The target is a GCN5 family acetyltransferase from an unclassified Curtobacterium.

Target sequence: MISAEPFDAPDAQRLRAAQRIEIDSTYGRDTEPGEKPTAESITAFFLARDAAGTPLGCGGLREIEDGIVEIKRMYVRSEARGIGVATAILRQLEESARELGSPAVVLETGTEQRRAIAFYEREGFTRIANFGPYRGAPLSVCYSKIL

Starting minibinder: EEEEEEESEENLTPEEREERYLRIVKEVEEVKSFEQLFALVLFEGEENGVPASKLKSFLQELKDYKEEKEGDPLEELKEMAREFFYRVLLDN

Predicted starting complex, target first:
């Protein structure tokens, strides 16, 4: 079950906090380049929930320039992996990007985020040159999918 | 209080525009796939102030060309991108 929910809703905050903990444990500190997304900068945000309403994962879109949308805060809890939750969230993000008229969806992830990289490549994303604040960021790789 | 007036467009000299064009041409030459070309055009078009509707129209033109051609039309697509940025930066 995928639904639009506020970026700062309690379950959204808990998922984003869990993501930060996992990322920080990999790099030892917050290494995210550029401005962090806020409720005001997020154009769309979605939660995945099971039948009991338990939050399983999230993902959002931020408009970075003239209709270019970037995926931010894509995360699925470890116990909910391998059952299609990330794919379902991604499909919703892509549909929202199409409704906004974006010609592509872009993203950045960490060089050590091997699960995320494998997921995006499997889902048809292609490595591109780092863009915006990620230019010259040694821990960042960037991807795009033409819509 | 009145907002500080900012210049609404860049004041590039002809030499600066030519330098930008040549840099983009070099980047286009190094592209290895349609997907990389598409992303290059998207970000460079936006950075150089191409109106969103014109940029989206050109990106769709690239997609249509690729879909209509058999084989690998990457070199033709690169030529289309070079011509597009020639018009954007240097005028026809």
């Amino acid at each position: 079950m995928i639904s639009a929910e506020p970026f700062d809703a309690p379950d959204a905050q808990r998922l984003r906090a869990a993501q930060r903990i996992e990322i920080d444990s990999t790099y030892g500190r917050d290494t995210e380049p550029g401005e962090k997304p806020t409720a005001e900068s997020i154009t769309a945000f979605f939660l995945a929930r099971d039948a009991a309403g338990t939050p399983l994962g999230c993902g959002g879109l931020r408009e970075i320039e003239d209709g270019i949308v970037e995926i931010k805060r894509m995360y699925v809890r470890s116990e909910a992996r391998g059952i299609g939750v990330a794919t379902a969230i991604l499909r919703q993000l892509e549909e929202s990007a199409r409704e906004l008229g974006s010609p592509a969806v872009v993203l950045e992830t960490g060089t050590e985020q091997r699960r995320a990289i494998a997921f995006y490549e499997r889902e048809g994303f292609t490595r591109i040159a780092n863009f915006g604040p990620y230019r010259g960021a040694p821990l960042s790789v960037c991807y795009s999918k033409i819509l | 209080e009145e907002e500080e007036e900012e210049e609404s467009e860049e004041n590039l000299t002809p030499e600066e525009r030519e330098e930008r064009y040549l840099r983009i041409v070099k980047e286009v030459e190094e592209v290895k796939s349609f997907e990389q070309l598409f992303a290059l055009v998207l970000f460079e078009g936006e950075e150089n102030g191409v109106p969103a509707s014109k940029l989206k129209s050109f990106l769709q033109e690239l997609k249509d060309y690729k879909e209509e051609k058999e084989g690998d039309p990457l070199e033709e697509l690169k030529e289309m991108a070079r011509e597009f940025f020639y018009r954007v930066l240097l005028d026809n």

All structures and binding changes here are computed by a structure prediction model, not measured.

## Trial 1: L42M, F43L

Due to L42M and F43L, both in binder helix 2, the predicted interaction is reinforced. M42 keeps leucine's contact with target I68 and also reaches P103 and A104. L43 gives up target I64 and I68 but still meets V106 and F131. The longer, flexible methionine may fill this nonpolar surface better, though neither swap is tested alone.

Elsewhere, binder E44 gains a salt bridge to target R135, binder R23 comes near that same positive charge, and binder K63 loses its hold on target I146 and L147. Both swaps carry forward.

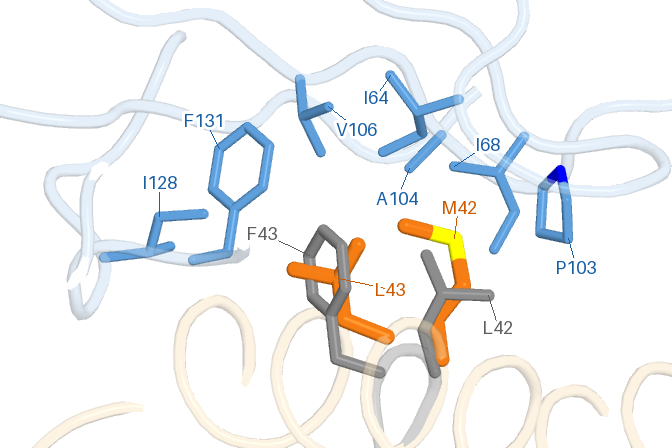
L42M and F43L with target I68, P103, A104, V106 and F131, showing old side chains in gray, new ones in orange and target residues in blue. In every panel, a dashed line is a polar contact in that particular model; some don't hold up in repeat predictions, and the text doesn't count them.

## Trial 2: E35L, L43Y

The E35L and L43Y variant probably binds far less strongly than the best design so far. The model cannot place it reliably, so its contacts are unknown. Binder E35 had rested against target T126, and L43 against V106 and F131. Phenylalanine fit at 43 in the starting design, so tyrosine's hydroxyl is a likelier problem than its ring, although E35L could equally be responsible. Neither is kept.

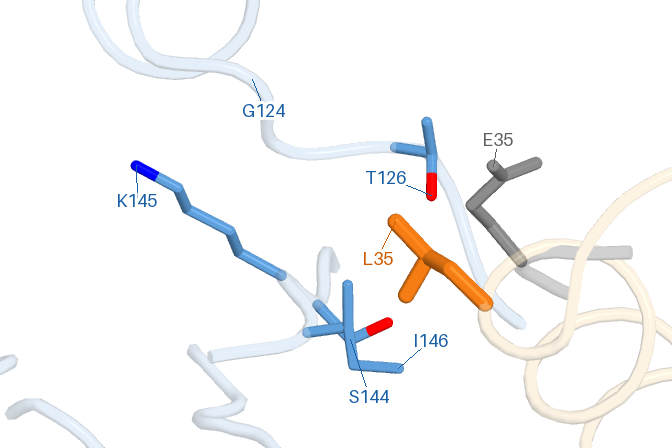
E35L with target T126, S144 and I146.

## Trial 3: R23L, Q36D

The predicted outcome of R23L and Q36D for engagement of the target is a large loss. No dependable binding mode emerges. Removing R23 from binder helix 1 should relieve repulsion with target R135, but no net benefit shows. Q36, in helix 2, had hydrogen-bonded to the backbone of target R127, which the shorter aspartate may be unable to do. Both are dropped.

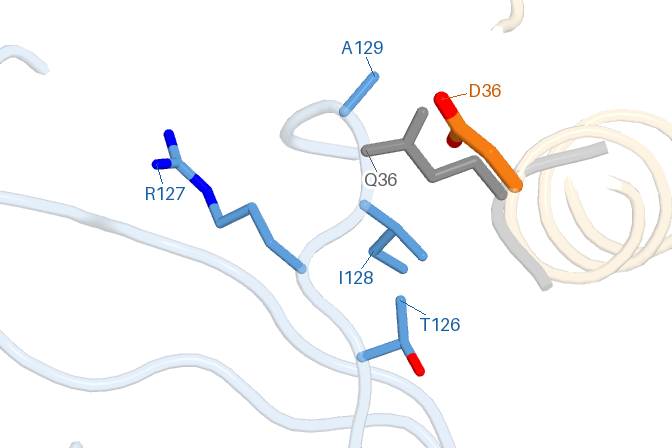
Q36D with target T126, R127 and I128.

## Trial 4: F34Y, K56T

Predicted binding after F34Y and K56T is much weaker. The variant's placement is uncertain. Binder F34 had lain against target I146, a nonpolar partner with little to offer a hydroxyl. K56, in helix 3, had run alongside target P103 and hydrogen-bonded to the G101 backbone, a span probably beyond threonine. Both are discarded.

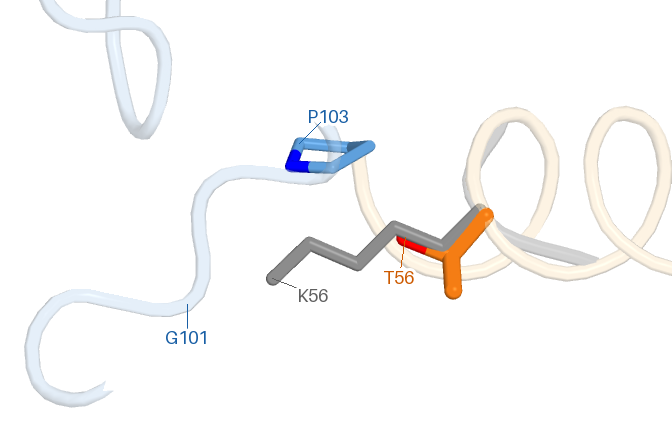
K56T laid onto the earlier design's pose, with target G101 and P103.

## Trial 5: Q36M, E47N, L59M

Q36M, E47N and L59M likely make the binder far looser than the best design so far, by the model's prediction. No clear complex forms. Methionine cannot replace the side-chain hydrogen bond from binder Q36 to target R127, and neutral asparagine cannot form E47's salt bridge to target R135. L59M is chemically milder, keeping a nonpolar group where leucine met target P103, but its own effect is hidden. None is kept.

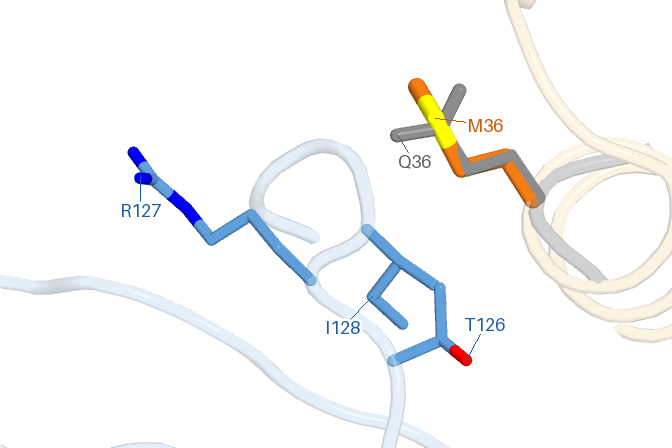
Q36M laid onto the earlier design's pose, with target T126, R127 and I128.

## Trial 6: Q36T, L43R, K56S

Due to Q36T, L43R and K56S, the modelled interaction is severely undermined. The binder's position becomes unreliable. Threonine and serine can form hydrogen bonds, but may be too short to reach the backbone of target R127 and G101. Arginine at 43 also brings a charge to a site lined by nonpolar target V106 and F131. All three are dropped.

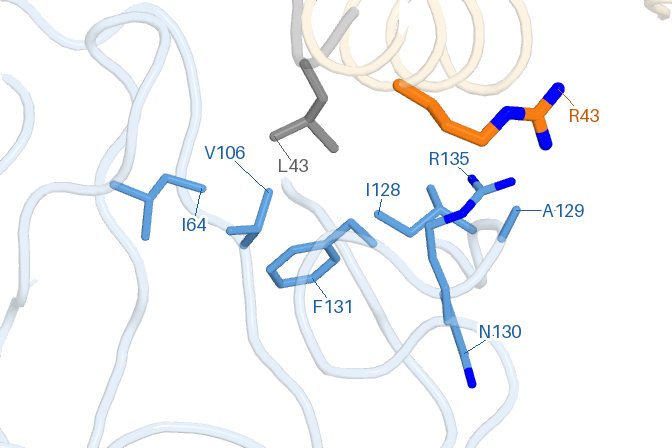
L43R with target V106, F131 and R135.

## Trial 7: R23M, Q36M, A39G

The R23M, Q36M and A39G variant is expected to bind much less strongly. The model finds no convincing arrangement. Glycine removes the methyl group that binder A39 set against target I128, and may loosen helix 2. As in trial 3, removing binder R23 comes with replacing Q36, so any charge relief could be masked by losing the bond to target R127. None carries forward.

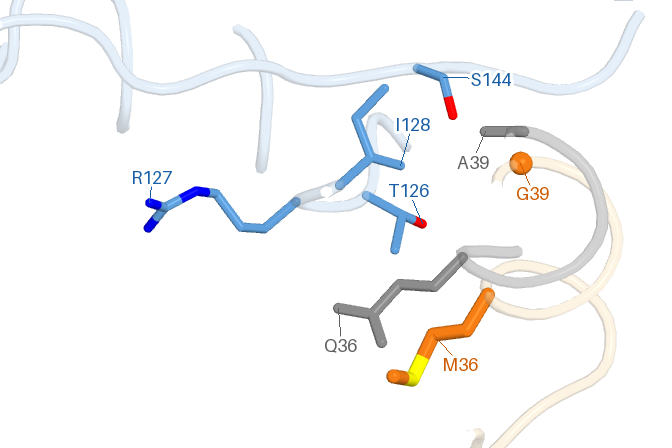
Q36M and A39G with target T126, R127 and I128.

## Trial 8: L43V, E46H, K63W

The computed outcome of L43V, E46H and K63W is a loss of engagement. The shorter V43 keeps target F131 but loses V106. H46 retains a hydrogen bond to the target D66 backbone and contact with I68, trading glutamate's contacts with acidic E65 and D66 for G67. W63 lies against target I146, which lysine only grazed, while binder K56 slips off P103.

Thinner nonpolar packing may outweigh both the charge relief and the new tryptophan contact. The swaps are not kept.

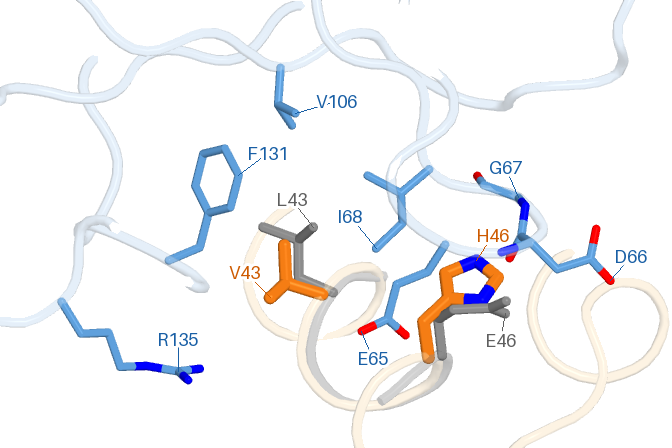
L43V and E46H with target E65, D66, I68, V106 and F131.

## Trial 9: F38A, L59V

Predicted binding after F38A and L59V is far weaker. The variant has no well-defined placement. Binder F38, in helix 2, had bridged target P103 and I146, while L59 met P103 from helix 3. Shrinking both probably leaves a gap around the proline, with less nonpolar surface buried. Both are discarded.

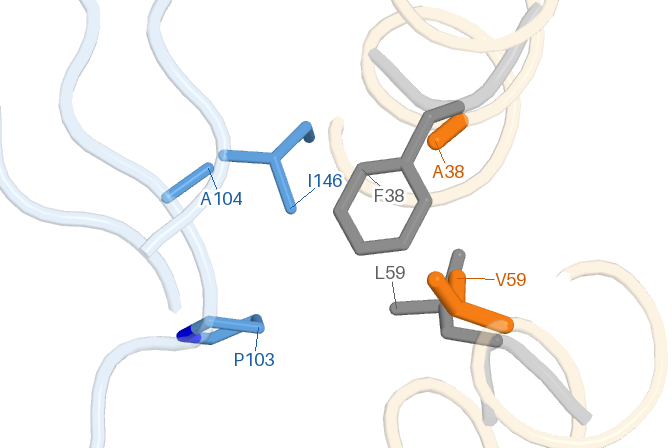
F38A and L59V with target P103, A104 and I146.

## Trial 10: S33N, K63R

S33N and K63R likely make the binder tighter than the best design so far, according to the prediction. N33, in a binder loop, only brushes target T126, as serine did. R63, in helix 3, turns lysine's glancing contact into a hydrogen bond with the backbone of target L147, the last residue of the chain. Arginine's reach and extra donors offer a plausible explanation, though the swaps are not separated. Both carry forward.

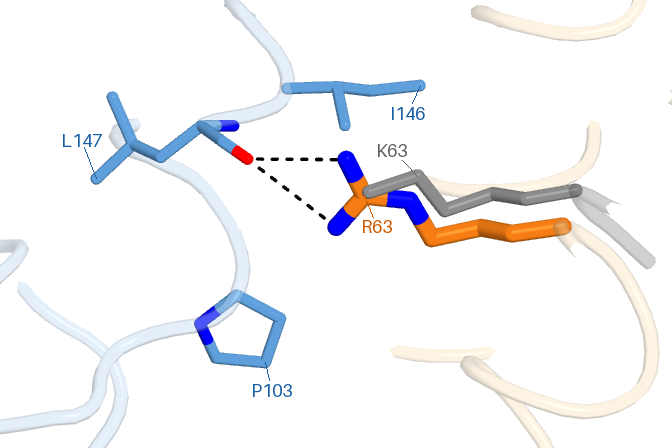
K63R with target P103, I146 and L147.

## Trial 11: A39D, L59E, R63A

Due to A39D, L59E and R63A, the predicted interaction is badly undermined. The model cannot settle where the binder sits. The first two swaps put acids where nonpolar side chains met target I128 and P103, and burying an unpaired charge is usually costly. Alanine at 63 also cannot make arginine's bond to target L147. None is kept.

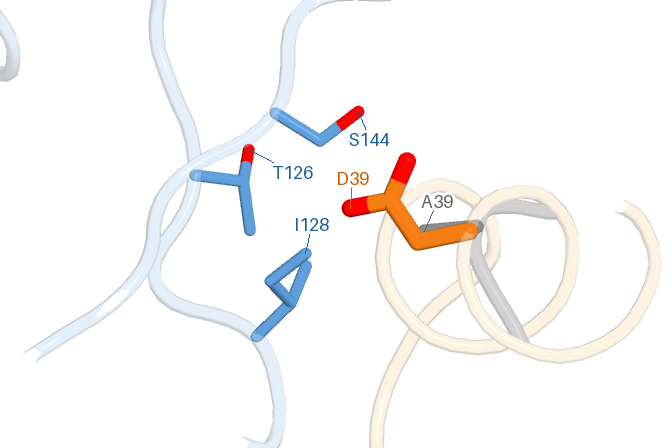
A39D laid onto the earlier design's pose, with target T126, I128 and S144.

## Trial 12: M42E, E46D, L59E

The M42E, E46D and L59E variant probably binds far less strongly in the model. Its contacts cannot be read with confidence. Glutamates replace the binder side chains that covered target I68, P103 and A104, likely a poor match for that nonpolar surface. Aspartate at 46 preserves the negative charge that sat beside target E65 and D66. All are dropped.

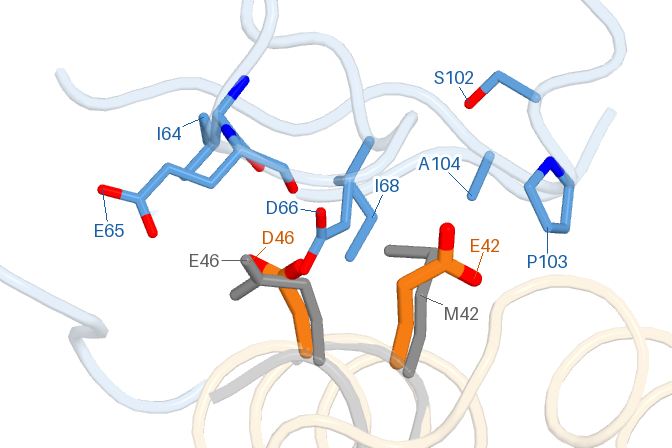
M42E and E46D laid onto the earlier design's pose, with target E65, D66, I68, P103 and A104.

## Trial 13: E44I, E47I, K56W

The expected outcome of E44I, E47I and K56W for engagement is a large loss. No trustworthy complex results. The isoleucines remove the acids through which binder helix 2 paired with target R135. Tryptophan at 56 could in principle cover target P103, but its rigid ring is unlikely to reproduce lysine's bond to G101. None carries forward.

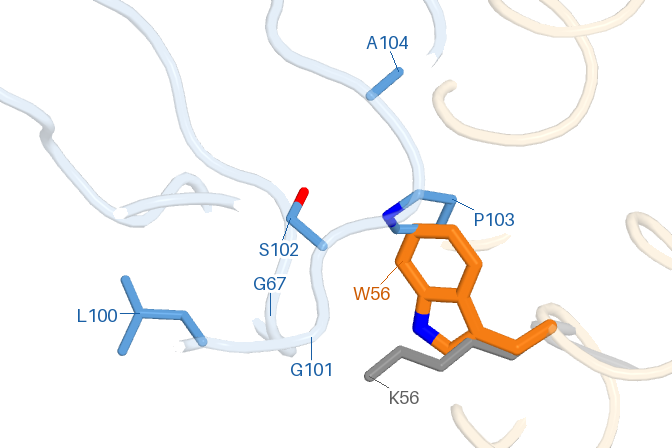
K56W laid onto the earlier design's pose, with target G101 and P103.

## Trial 14: E46A, N48L, S57R

Predicted binding after E46A, N48L and S57R is stronger. A46 still touches target E65 but leaves D66 and I68, and no longer sets a negative charge beside the two acids. Binder Q36 also gains contact with target I128.

Relief of repulsion is the simplest reading, since binder positions 48 and 57 make no consistent target contact before or after. It remains an inference: those swaps could act indirectly, and E46H also removed the charge in a combination that fared worse. All three carry forward.

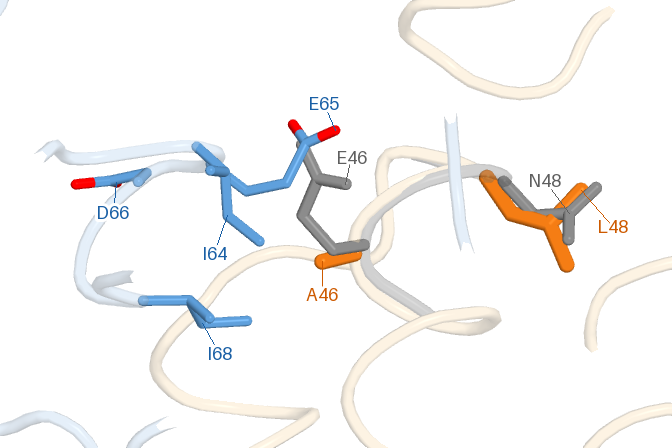
E46A and N48L with target E65, D66 and I68.

## Trial 15: E10K, F38V

E10K and F38V likely make the binder much looser than the best design so far, as modelled. Binder loop position 10 has no lasting target contact with either side chain. V38 keeps target I146 but loses P103 and A104, which the phenylalanine ring covered. Binder Q36 also loses target I128, and R63 its bond to L147. Together with trial 9, this suggests that position 38 needs a large side chain to seat the binder. Neither is kept.

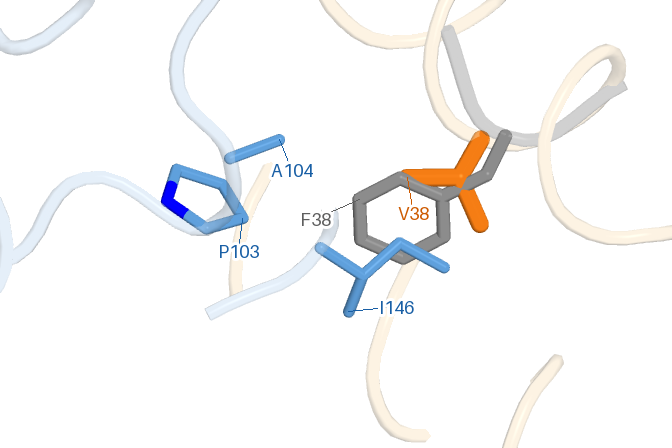
F38V with target P103, A104 and I146.

## Trial 16: E35S, M42Y

Due to E35S and M42Y, the computed interaction is greatly undermined. S35 still meets target T126. Y42 keeps methionine's partners, adds target G67 and V106, and hydrogen-bonds to S102 and the backbone of G67 and V69. Binder L43 and A46 gain target I68, while A46 loses E65 and Q36 loses I128.

These richer contacts do not explain the loss. The rigid ring may shift helix 2 unfavorably, or E35S may cost more than is apparent. Both are discarded.

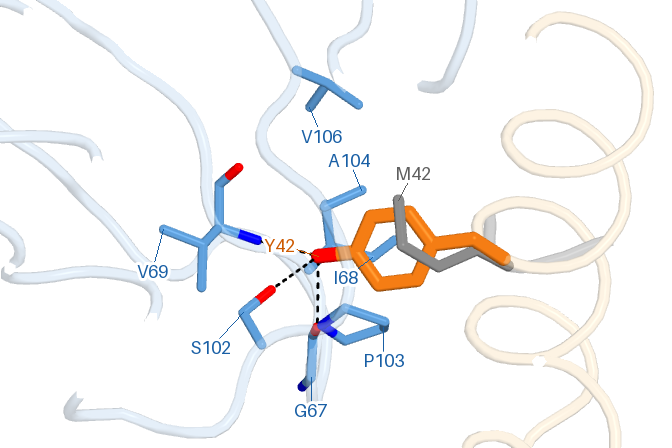
M42Y with target G67, I68, V69, S102, P103 and A104.

## Trial 17: N11G, A52S

The N11G and A52S variant is predicted to bind about as strongly as the best design so far. Binder loop position 11 has no regular target contact either way, and S52 in helix 3 only skims target D66, as alanine did. The binder shifts on the target, which these marginal contacts do not explain. Neither swap is kept.

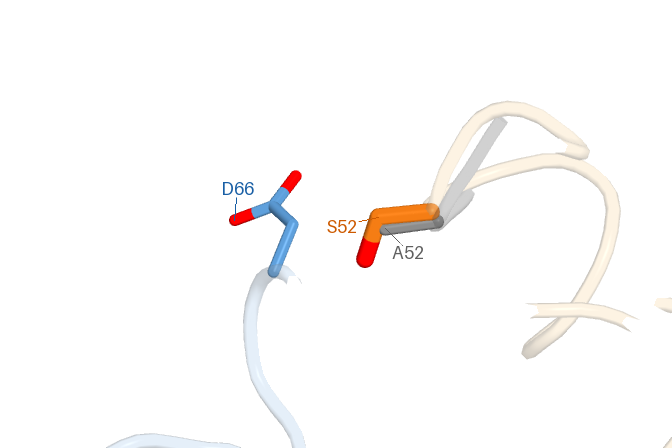
A52S with target D66.

## What the target wants

The best design overall comes from trial 14 and carries S33N, L42M, F43L, E46A, N48L, S57R and K63R. Its interface is confidently modelled, and its predicted binding is far better than that of the starting design.

Final sequence: EEEEEEESEENLTPEEREERYLRIVKEVEEVKNFEQLFALVMLEGAELGVPASKLKRFLQELRDYKEEKEGDPLEELKEMAREFFYRVLLDN

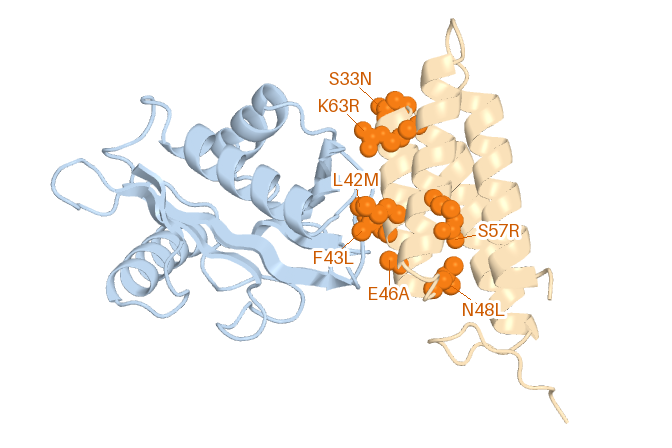
The whole final complex, with the target pale blue, the binder pale orange and side chains that differ from the start as orange spheres.

The predictions favor a nonpolar core on binder helix 2. It has phenylalanine at 38 across target P103, A104 and I146, flexible methionine at 42 over I68, P103 and A104, and leucine at 43 against V106 and F131. Binder F34 on target I146, small A39 on I128 and L59 on P103 complete it.

Around that core, they favor long polar side chains that reach the target backbone: binder Q36 to R127, K56 to G101 and R63 to L147. Binder E44 and E47 pair with target R135, E35 rests on T126, and a small neutral residue at 46 appears to suit acidic E65 and D66. Binder R23 remains near target R135, and whether removing it alone helps is untested.

The predictions disfavor variants that put charge at binder positions 39, 42, 43 or 59, shrink 38, place tyrosine at 34, 42 or 43, or replace Q36, K56 or the acids facing target R135. Every trial combines swaps, so these preferences are inferred from combinations, and extra contacts alone do not guarantee better predicted binding.